# Shaping an antibody against a Hymenobacter DUF4625 protein

We start with an antibody Fv whose two chains both rest on our target, a DUF4625 domain-containing protein from Hymenobacter. The structures and binding changes here are computed predictions, not observations.

The target: MKRRILLSMGLSGLLSVSCQKEEESKEVFLRVKNTSSYQFDSVYVATPGGTHHYGSLRAGQNSAYSAFTEAYSYAYVRVVVNGQRLVWQPIDYVDPTPLQSGNYTYEVNVTDLATSQLSISLAKP

The starting design: VH: EVQLLESGGGLVQPGGSLRLSCAASGFISGDDALSWVRQAPGKGLEWVSAINLSRGRTYYADSVKGRFTISRDNSKNTLYLQMNSLRAEDTAVYYCAKISFFKNYWGQGTLVTVSS VL: DIQMTQSPSSLSASVGDRVTITCRASQSVGYSLNWYQQKPGKAPKLLIYAGDFPQSGVPSRFSGSGSGTDFTLTISSLQPEDFATYYCQQLNIGYPITFGQGTKVEIK

Predicted complex (target, then binder):
Amino acid sequence: MKRRILLSMGLSGLLSVSCQKEEESKEVFLRVKNTSSYQFDSVYVATPGGTHHYGSLRAGQNSAYSAFTEAYSYAYVRVVVNGQRLVWQPIDYVDPTPLQSGNYTYEVNVTDLATSQLSISLAKP
Amino acid sequence: EVQLLESGGGLVQPGGSLRLSCAASGFISGDDALSWVRQAPGKGLEWVSAINLSRGRTYYADSVKGRFTISRDNSKNTLYLQMNSLRAEDTAVYYCAKISFFKNYWGQGTLVTVSS
Amino acid sequence: DIQMTQSPSSLSASVGDRVTITCRASQSVGYSLNWYQQKPGKAPKLLIYAGDFPQSGVPSRFSGSGSGTDFTLTISSLQPEDFATYYCQQLNIGYPITFGQGTKVEIK
């Protein structure tokens, strides 16, 4: 974010201050835990702060961490199980409080293979 | 199975008010949102408003902000749209909808006509 | 707000033709895009969700593709019952939800 600063002086008053948000590196490190009984042949995560392909992930395993500039308690997730794509897509980011800098795990499960449905939850640190 | 049924449409003069209702039945999760979507005669779909059921947070299209209010009655599983200061361009079929990434439920619509 | 622009606004095609309808978002929506079919006097019907996932019961001739800003709905072999208006709709990261202006498909 860049903070805009407009500095002006005048007899009739002060012009509004435009705060340019300074671009700031805020790192949220996300990994995926496969809490299903299926192997994920590929894992994709998208947040407002980035995207990452985590590759394959065995049942019960954690991926490596990847950096995102902004993330929330849930995210868009796609996986592949035996050639079938499964997805969880956020409707919105309800009460959008971004995660603070730190390490977080999305726990991803398969809720219904027949309808290609996943679930996602944020594990406690 | 979710079923949605709109009511309360009708003929109203410009500047008038009308309240639409949407009765919902079936399973609706607290994490779901319900929307009003309208369609003017011969025109496309326009999202109007939404309410998140678990937190009660409300959202409005710019075209209706300040004039329309979405609300719900927790005890009756009923969604409302209070429409004030109606204009001719608000004439439309109004749908109540539950829009999610893999399933959508739509009511049959209720017609609102704003004319003198 | 994310603007959704469909092309074409209308088309006429023969039974058996391959039909493509495009949708362009004013900014990236990732894969968060739905396609709907609407017949006169009826509520919209979801065809494709999350970019390219077909809804249950949708004939295999309907497919979605694309990501980011550019999306396509394809009808591989147009049937008489496909006379309808088609809408794209984004639901990326909050409200407002926005729809394309629609594409009317007429069968000769």

Numbering runs sequentially along each chain. Antibody residues always carry the label heavy or light, and unlabelled residues are the target's.

The light chain lies across the target's strands, with light D52 forming salt bridges to R78 and R85. Heavy CDR-H3 sits by V87 to Q89 and Q117, while light CDR-L3 reaches the loop running on to Y93. Each round mutates the best design so far, the incumbent.

## Round 1

We begin with heavy N52Q + heavy R55Q + heavy Y59R + light F53Y. Heavy N52 touches V94, heavy R55 grazes D95, heavy Y59 has no steady partner, and light F53 covers R78, R85 to V87 and S116.

If you make these mutations, predicted binding stays about level, so we keep the start. Heavy R59 hydrogen-bonds to the Y93 backbone. Light Y53 hydrogen-bonds to R85 but gives up R78, L86 and S116, so gains and losses may cancel.

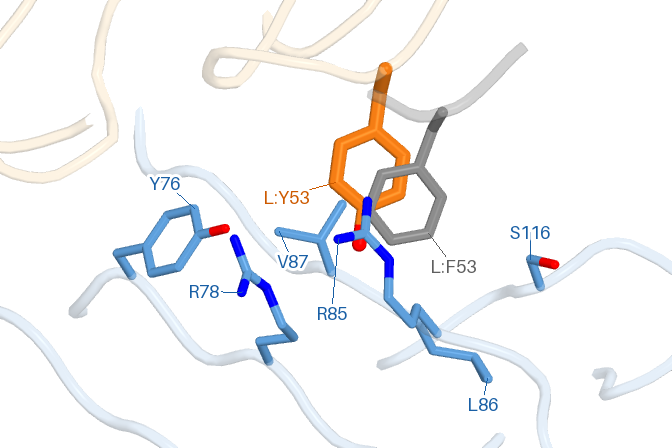
Light F53Y near R78, R85 and V87, with the old side chain gray, the new one orange and target residues blue. Throughout, dashed lines are the polar contacts of just the one model drawn; a bond that most other predictions lack is treated as absent in the text.

## Round 2

Next comes heavy F101V + light N34I + light D52E + light I93L. Heavy F101 lies against V87 to Q89, light N34 brushes Q89, light D52 pairs with its arginines, and light I93 meets P48 and Y93.

Set against the incumbent, this is a far weaker predicted binder, and we drop it. No reliable complex emerges. Even the conservative swaps change reach or branching, which may matter, but we cannot single one out.

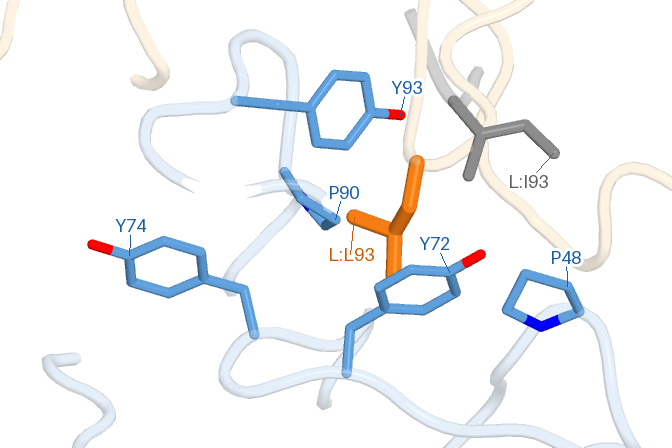
Light I93L near P48 and Y93.

## Round 3

Now take heavy F101Y + heavy F102Y + light Y31F + light S32K. The heavy phenylalanines cover V87 to Q89 and Q117, light Y31 touches Y44, Y76 and R78, and light S32 skims Y76 and Q89.

Relative to the incumbent, this is predicted to bind far worse, and is discarded. Its placement is uncertain. Extra hydroxyls, or a lysine near the target's arginines, might be hard to accommodate.

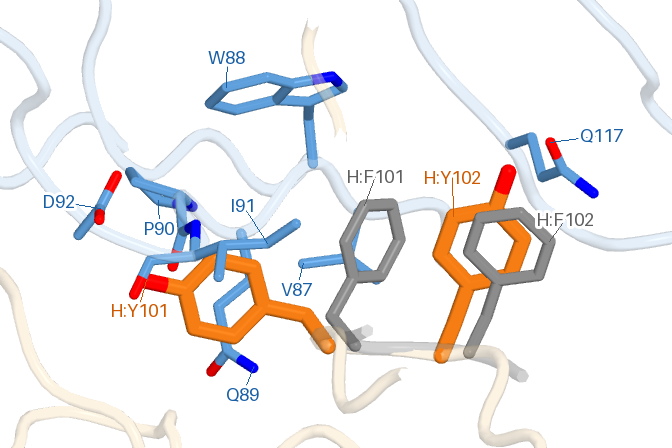
Heavy F101Y + heavy F102Y, laid onto the earlier design's pose, near V87 to Q89 and Q117.

## Round 4

Consider heavy S100R + heavy F101Y + light L91A. Heavy S100 grazes I91, while heavy F101 and light L91 both meet Q89.

Benchmarked against the incumbent, the variant ranks far lower for predicted binding, so the start stands. Again we get no trustworthy arrangement. Changing both of these partners of Q89 may spoil the fit, though the bulky arginine could too.

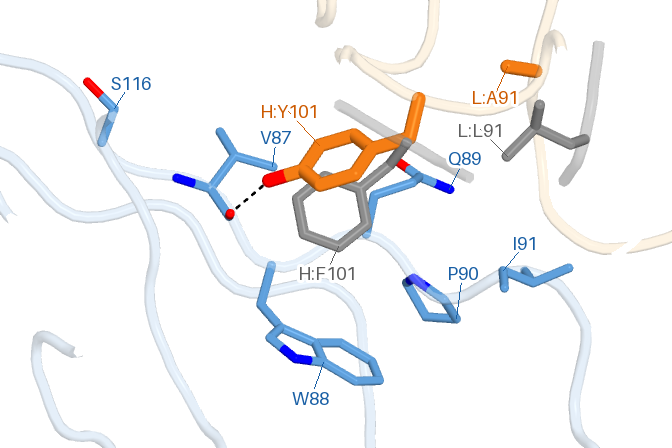
Heavy F101Y + light L91A around Q89.

## Round 5

We try heavy F101W + light Y31V + light A50G + light F53S. Three aromatics on the strands are involved, plus light A50, which touches V87 and bonds to R78 through its own backbone.

These mutations greatly weaken predicted binding and are left behind. The docking is unresolved. Removing two rings while enlarging a third plausibly disrupts the match to the strands.

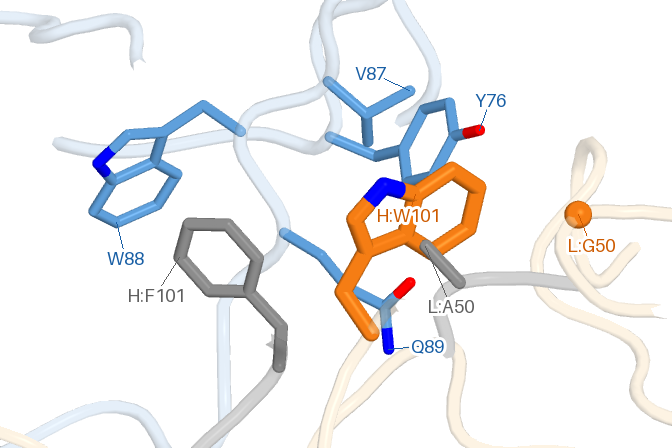
Heavy F101W + light A50G near V87 and Q89.

## Round 6

Turn to light L91R + light Y95S. The leucine rests on Q89, the tyrosine on D92.

If you make this pair, predicted binding goes up, and we have a new incumbent. Light R91 stretches along P90 to Y93, hydrogen-bonding to the backbone of I91 and D92, while light S95 only grazes Y93. Arginine's reach and hydrogen-bond donors seem suited to this loop, and the smaller serine may make room.

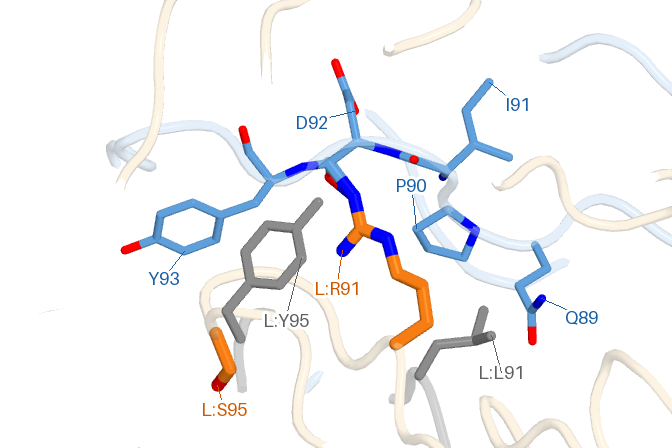
Light L91R + light Y95S beside the stretch from Q89 to Y93.

## Round 7

Here we have heavy D31G + heavy F102M + light I97W. Heavy D31 brushes I91, heavy F102 contacts Q117, and light I97 makes no lasting contact.

Set against the incumbent, the variant is a stronger predicted binder and takes over. Light W97 lies against I91, D92 and Y93, heavy M102 adds T115, and heavy I99 now meets I91, which light R91 releases. The broad indole probably fills space the isoleucine left open, though its contribution is not isolated.

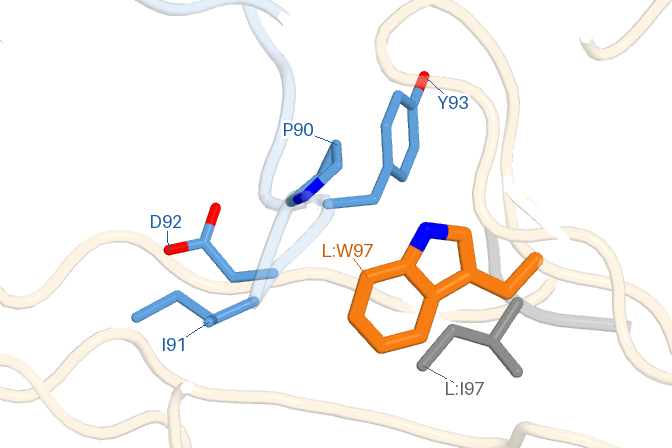
Light I97W beside P90 to Y93.

## Round 8

Now comes light Y31L + light S32T + light G51L + light N92Q. Light Y31 spans Y44, Y76 and R78. The others lightly touch Y76, R78 and P48 respectively.

Relative to the incumbent, this is predicted to bind better, and all four mutations are carried forward. Light L31 keeps Y44 and Y76, light T32 settles against Y76, and light D52 adds a backbone hydrogen bond to R85. Leucine and threonine's methyl may together fit the target's tyrosines more snugly.

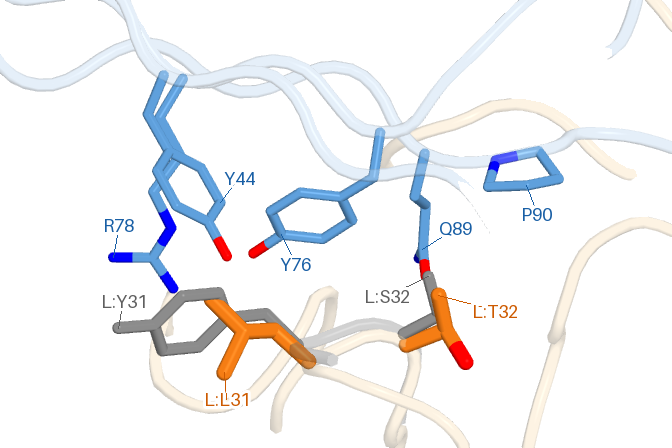
Light Y31L + light S32T near Y44, Y76 and R78.

## Round 9

Take heavy K103D + light G94N. The lysine has no steady target partner, and the glycine skims Y72, Y93 and P96.

Benchmarked against the incumbent, the variant ranks about equally for predicted binding, so we do not adopt it. Light N94 touches P48 and Y72 and hydrogen-bonds to E70, while light I93 loses A75. The new bond may merely replace one with water.

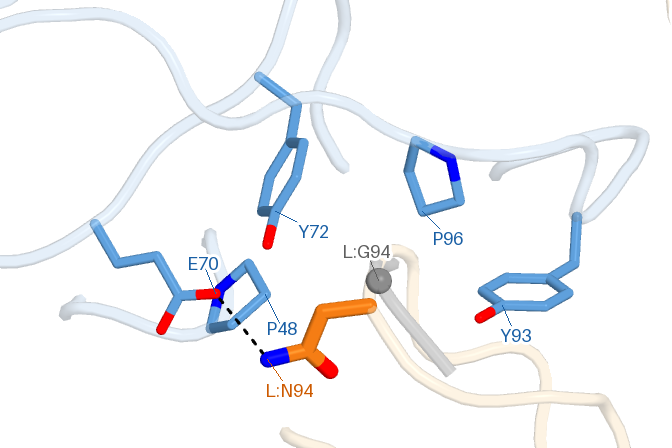
Light G94N near P48, E70 and Y72.

## Round 10

Next is heavy T58S + light L31Y + light G94L + light P96E. Heavy T58 grazes V94, light L31 meets Y44 and Y76, and light G94 and light P96 lie by Y93.

The combination sharply weakens predicted binding and is dropped. Light Y31 regains R78, but light E96 leaves Y93, and heavy CDR-H2 loses contacts along D92 to V94. Replacing both glycine and proline may reshape CDR-L3, and glutamate is an unlikely partner for an acidic loop.

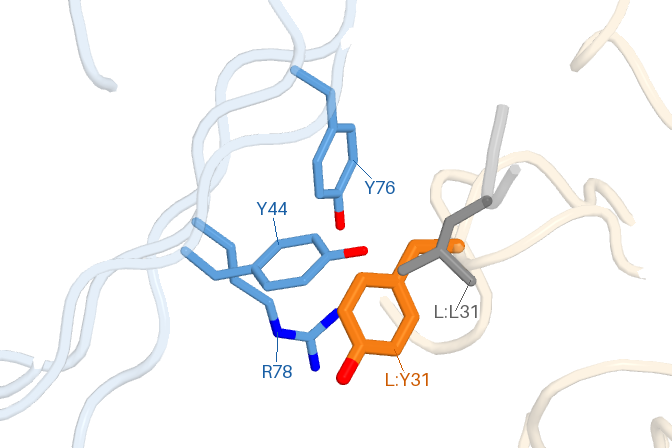
Light L31Y near Y44, Y76 and R78.

## Round 11

Consider heavy I51Y + light A50G + light R91Y + light P96L. Heavy I51 has no steady contact, light A50 nestles among Y76, V87 and Q89, light R91 meets Q89 and bonds to the P90 backbone, and light P96 touches Y93.

If you make these mutations, predicted binding goes down, so the incumbent stays. Light G50 keeps backbone bonds but loses the methyl's packing. Light Y91 bonds to Q89 instead of P90, and light L96 leaves Y93. The lost nonpolar contact may outweigh the new bonds.

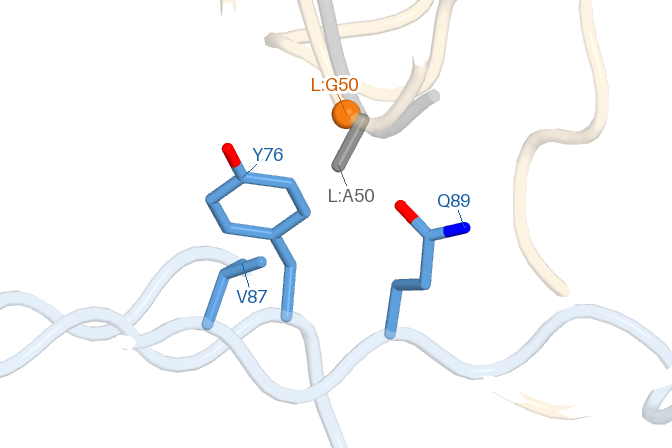
Light A50G among Y76, V87 and Q89.

## Round 12

We try heavy Y59I + heavy I99L + light D52S + light P96E. Heavy Y59 covers Y93 and V94, heavy I99 meets I91, light D52 holds R78 and R85, and light P96 touches Y93.

Set against the incumbent, this is a far weaker predicted binder, and we discard it. No dependable complex forms. Serine cannot make the salt bridges, a plausible cost, although the loop's partners change too.

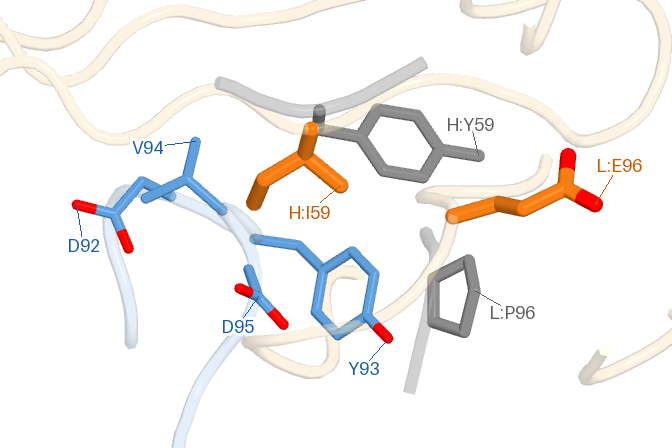
Heavy Y59I + light P96E, laid onto the earlier design's pose, near D92 to D95.

## Round 13

Now take heavy R57M + heavy I99V + light F53G + light W97Q. Heavy R57 touches V94 and heavy I99 touches I91. Light F53 covers R78 and R85 to V87, and light W97 covers P90 to Y93.

Relative to the incumbent, this is expected to bind far worse, and is not kept. All four replacements make faint contact at most. Smaller side chains likely leave gaps over both strands and loop.

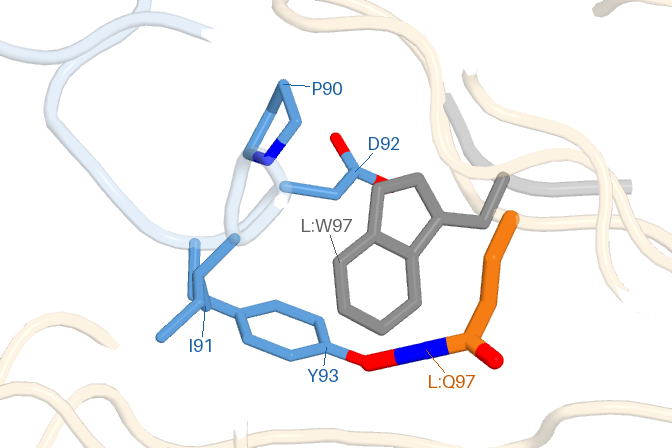
Light W97Q beside P90 to Y93.

## Round 14

Turn to heavy S100V + light A50V + light L51A + light G94R. Light A50 sits close against Y76, V87 and Q89, while the others graze I91, R78 and the Y93 area respectively.

Benchmarked against the incumbent, the variant ranks far lower for predicted binding and is set aside. Its position on the target is unclear. Valine may crowd the alanine's niche, but that remains a guess.

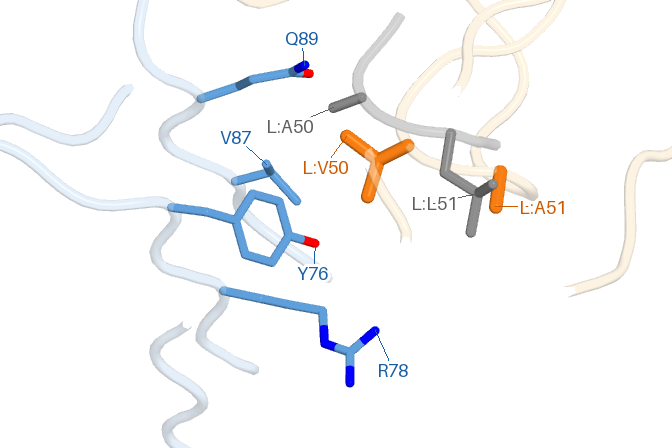
Light A50V + light L51A near Y76, R78 and V87.

## Round 15

Here we have heavy G31M + light F53Y. The glycine brushes I91, and the phenylalanine lies over R78 and R85 to V87.

This pair weakens predicted binding, so the incumbent holds. Both replacements keep the same partners, light W97 loses Y93, and heavy R57 gains a salt bridge to D95. The contacts do not clearly explain the decline.

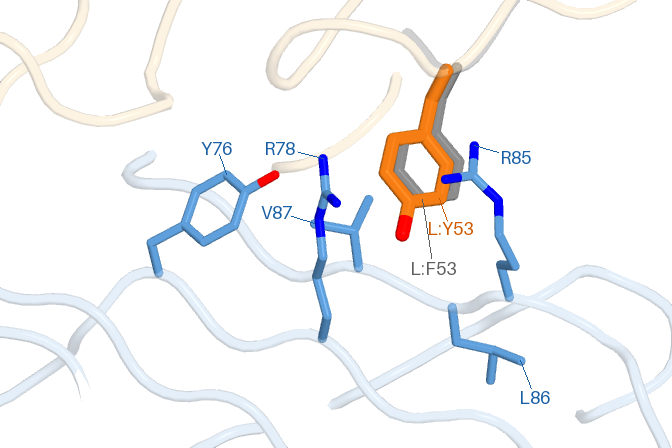
Light F53Y over R78 and R85 to V87.

## Round 16

Consider heavy L53S + light G30N. Neither original residue has a steady hold on the target.

If you make these mutations, predicted binding hardly moves, and we retain the incumbent. Light N30 touches A46 and hydrogen-bonds to the T47 backbone, while heavy N52 loses its packing with D92. The gain at the rim may be offset by that loss.

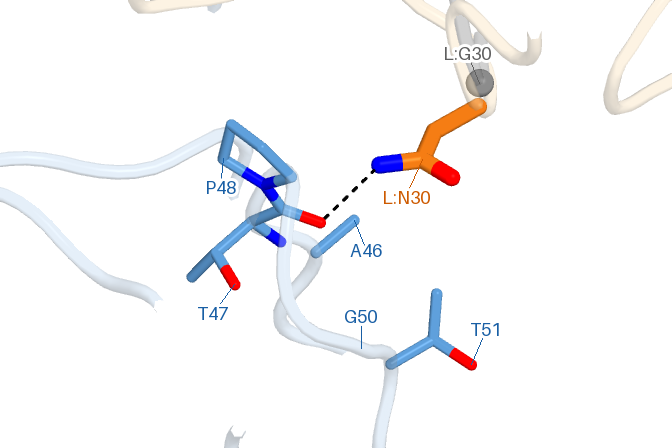
Light G30N near A46, T47 and P48.

## What this target wants

The best design comes from round 8 and includes the mutations of rounds 6 and 7. It is predicted to bind far better than the start, with a confidently modelled interface.

Its sequence: VH: EVQLLESGGGLVQPGGSLRLSCAASGFISGGDALSWVRQAPGKGLEWVSAINLSRGRTYYADSVKGRFTISRDNSKNTLYLQMNSLRAEDTAVYYCAKISFMKNYWGQGTLVTVSS VL: DIQMTQSPSSLSASVGDRVTITCRASQSVGLTLNWYQQKPGKAPKLLIYALDFPQSGVPSRFSGSGSGTDFTLTISSLQPEDFATYYCQQRQIGSPWTFGQGTKVEIK

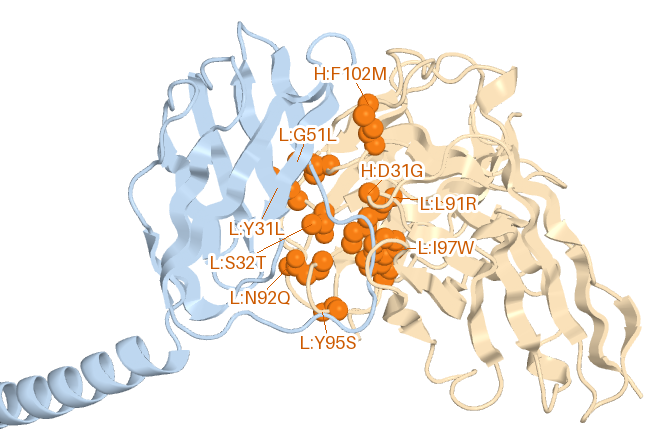
The final complex, with the target pale blue, the antibody pale orange and side chains that differ from the start as orange spheres.

On the strands, the predictions favor aspartate at light 52 for R78 and R85, phenylalanine at light 53 over L86 and V87, and a compact alanine at light 50. Leucine at light 31 and threonine at light 32 suit the Y44 and Y76 patch. Heavy 101 is best left as phenylalanine beside W88 and Q89, since every variant replacing it fares far worse.

Along the loop from Q89 to V94, they favor arginine at light 91 to reach the backbone, accompanied by serine at light 95, and tryptophan at light 97 for broad cover. Light I93, light P96, heavy I99 and heavy Y59 complete the nonpolar fit.

They argue against stripping the rings from light 53 and light 97, altering light D52, resizing light A50, replacing light P96 or putting a large side chain at light 94. Extra hydrogen bonds at the rim bring no clear predicted gain. Because the mutations always come in groups, each of these preferences is an inference.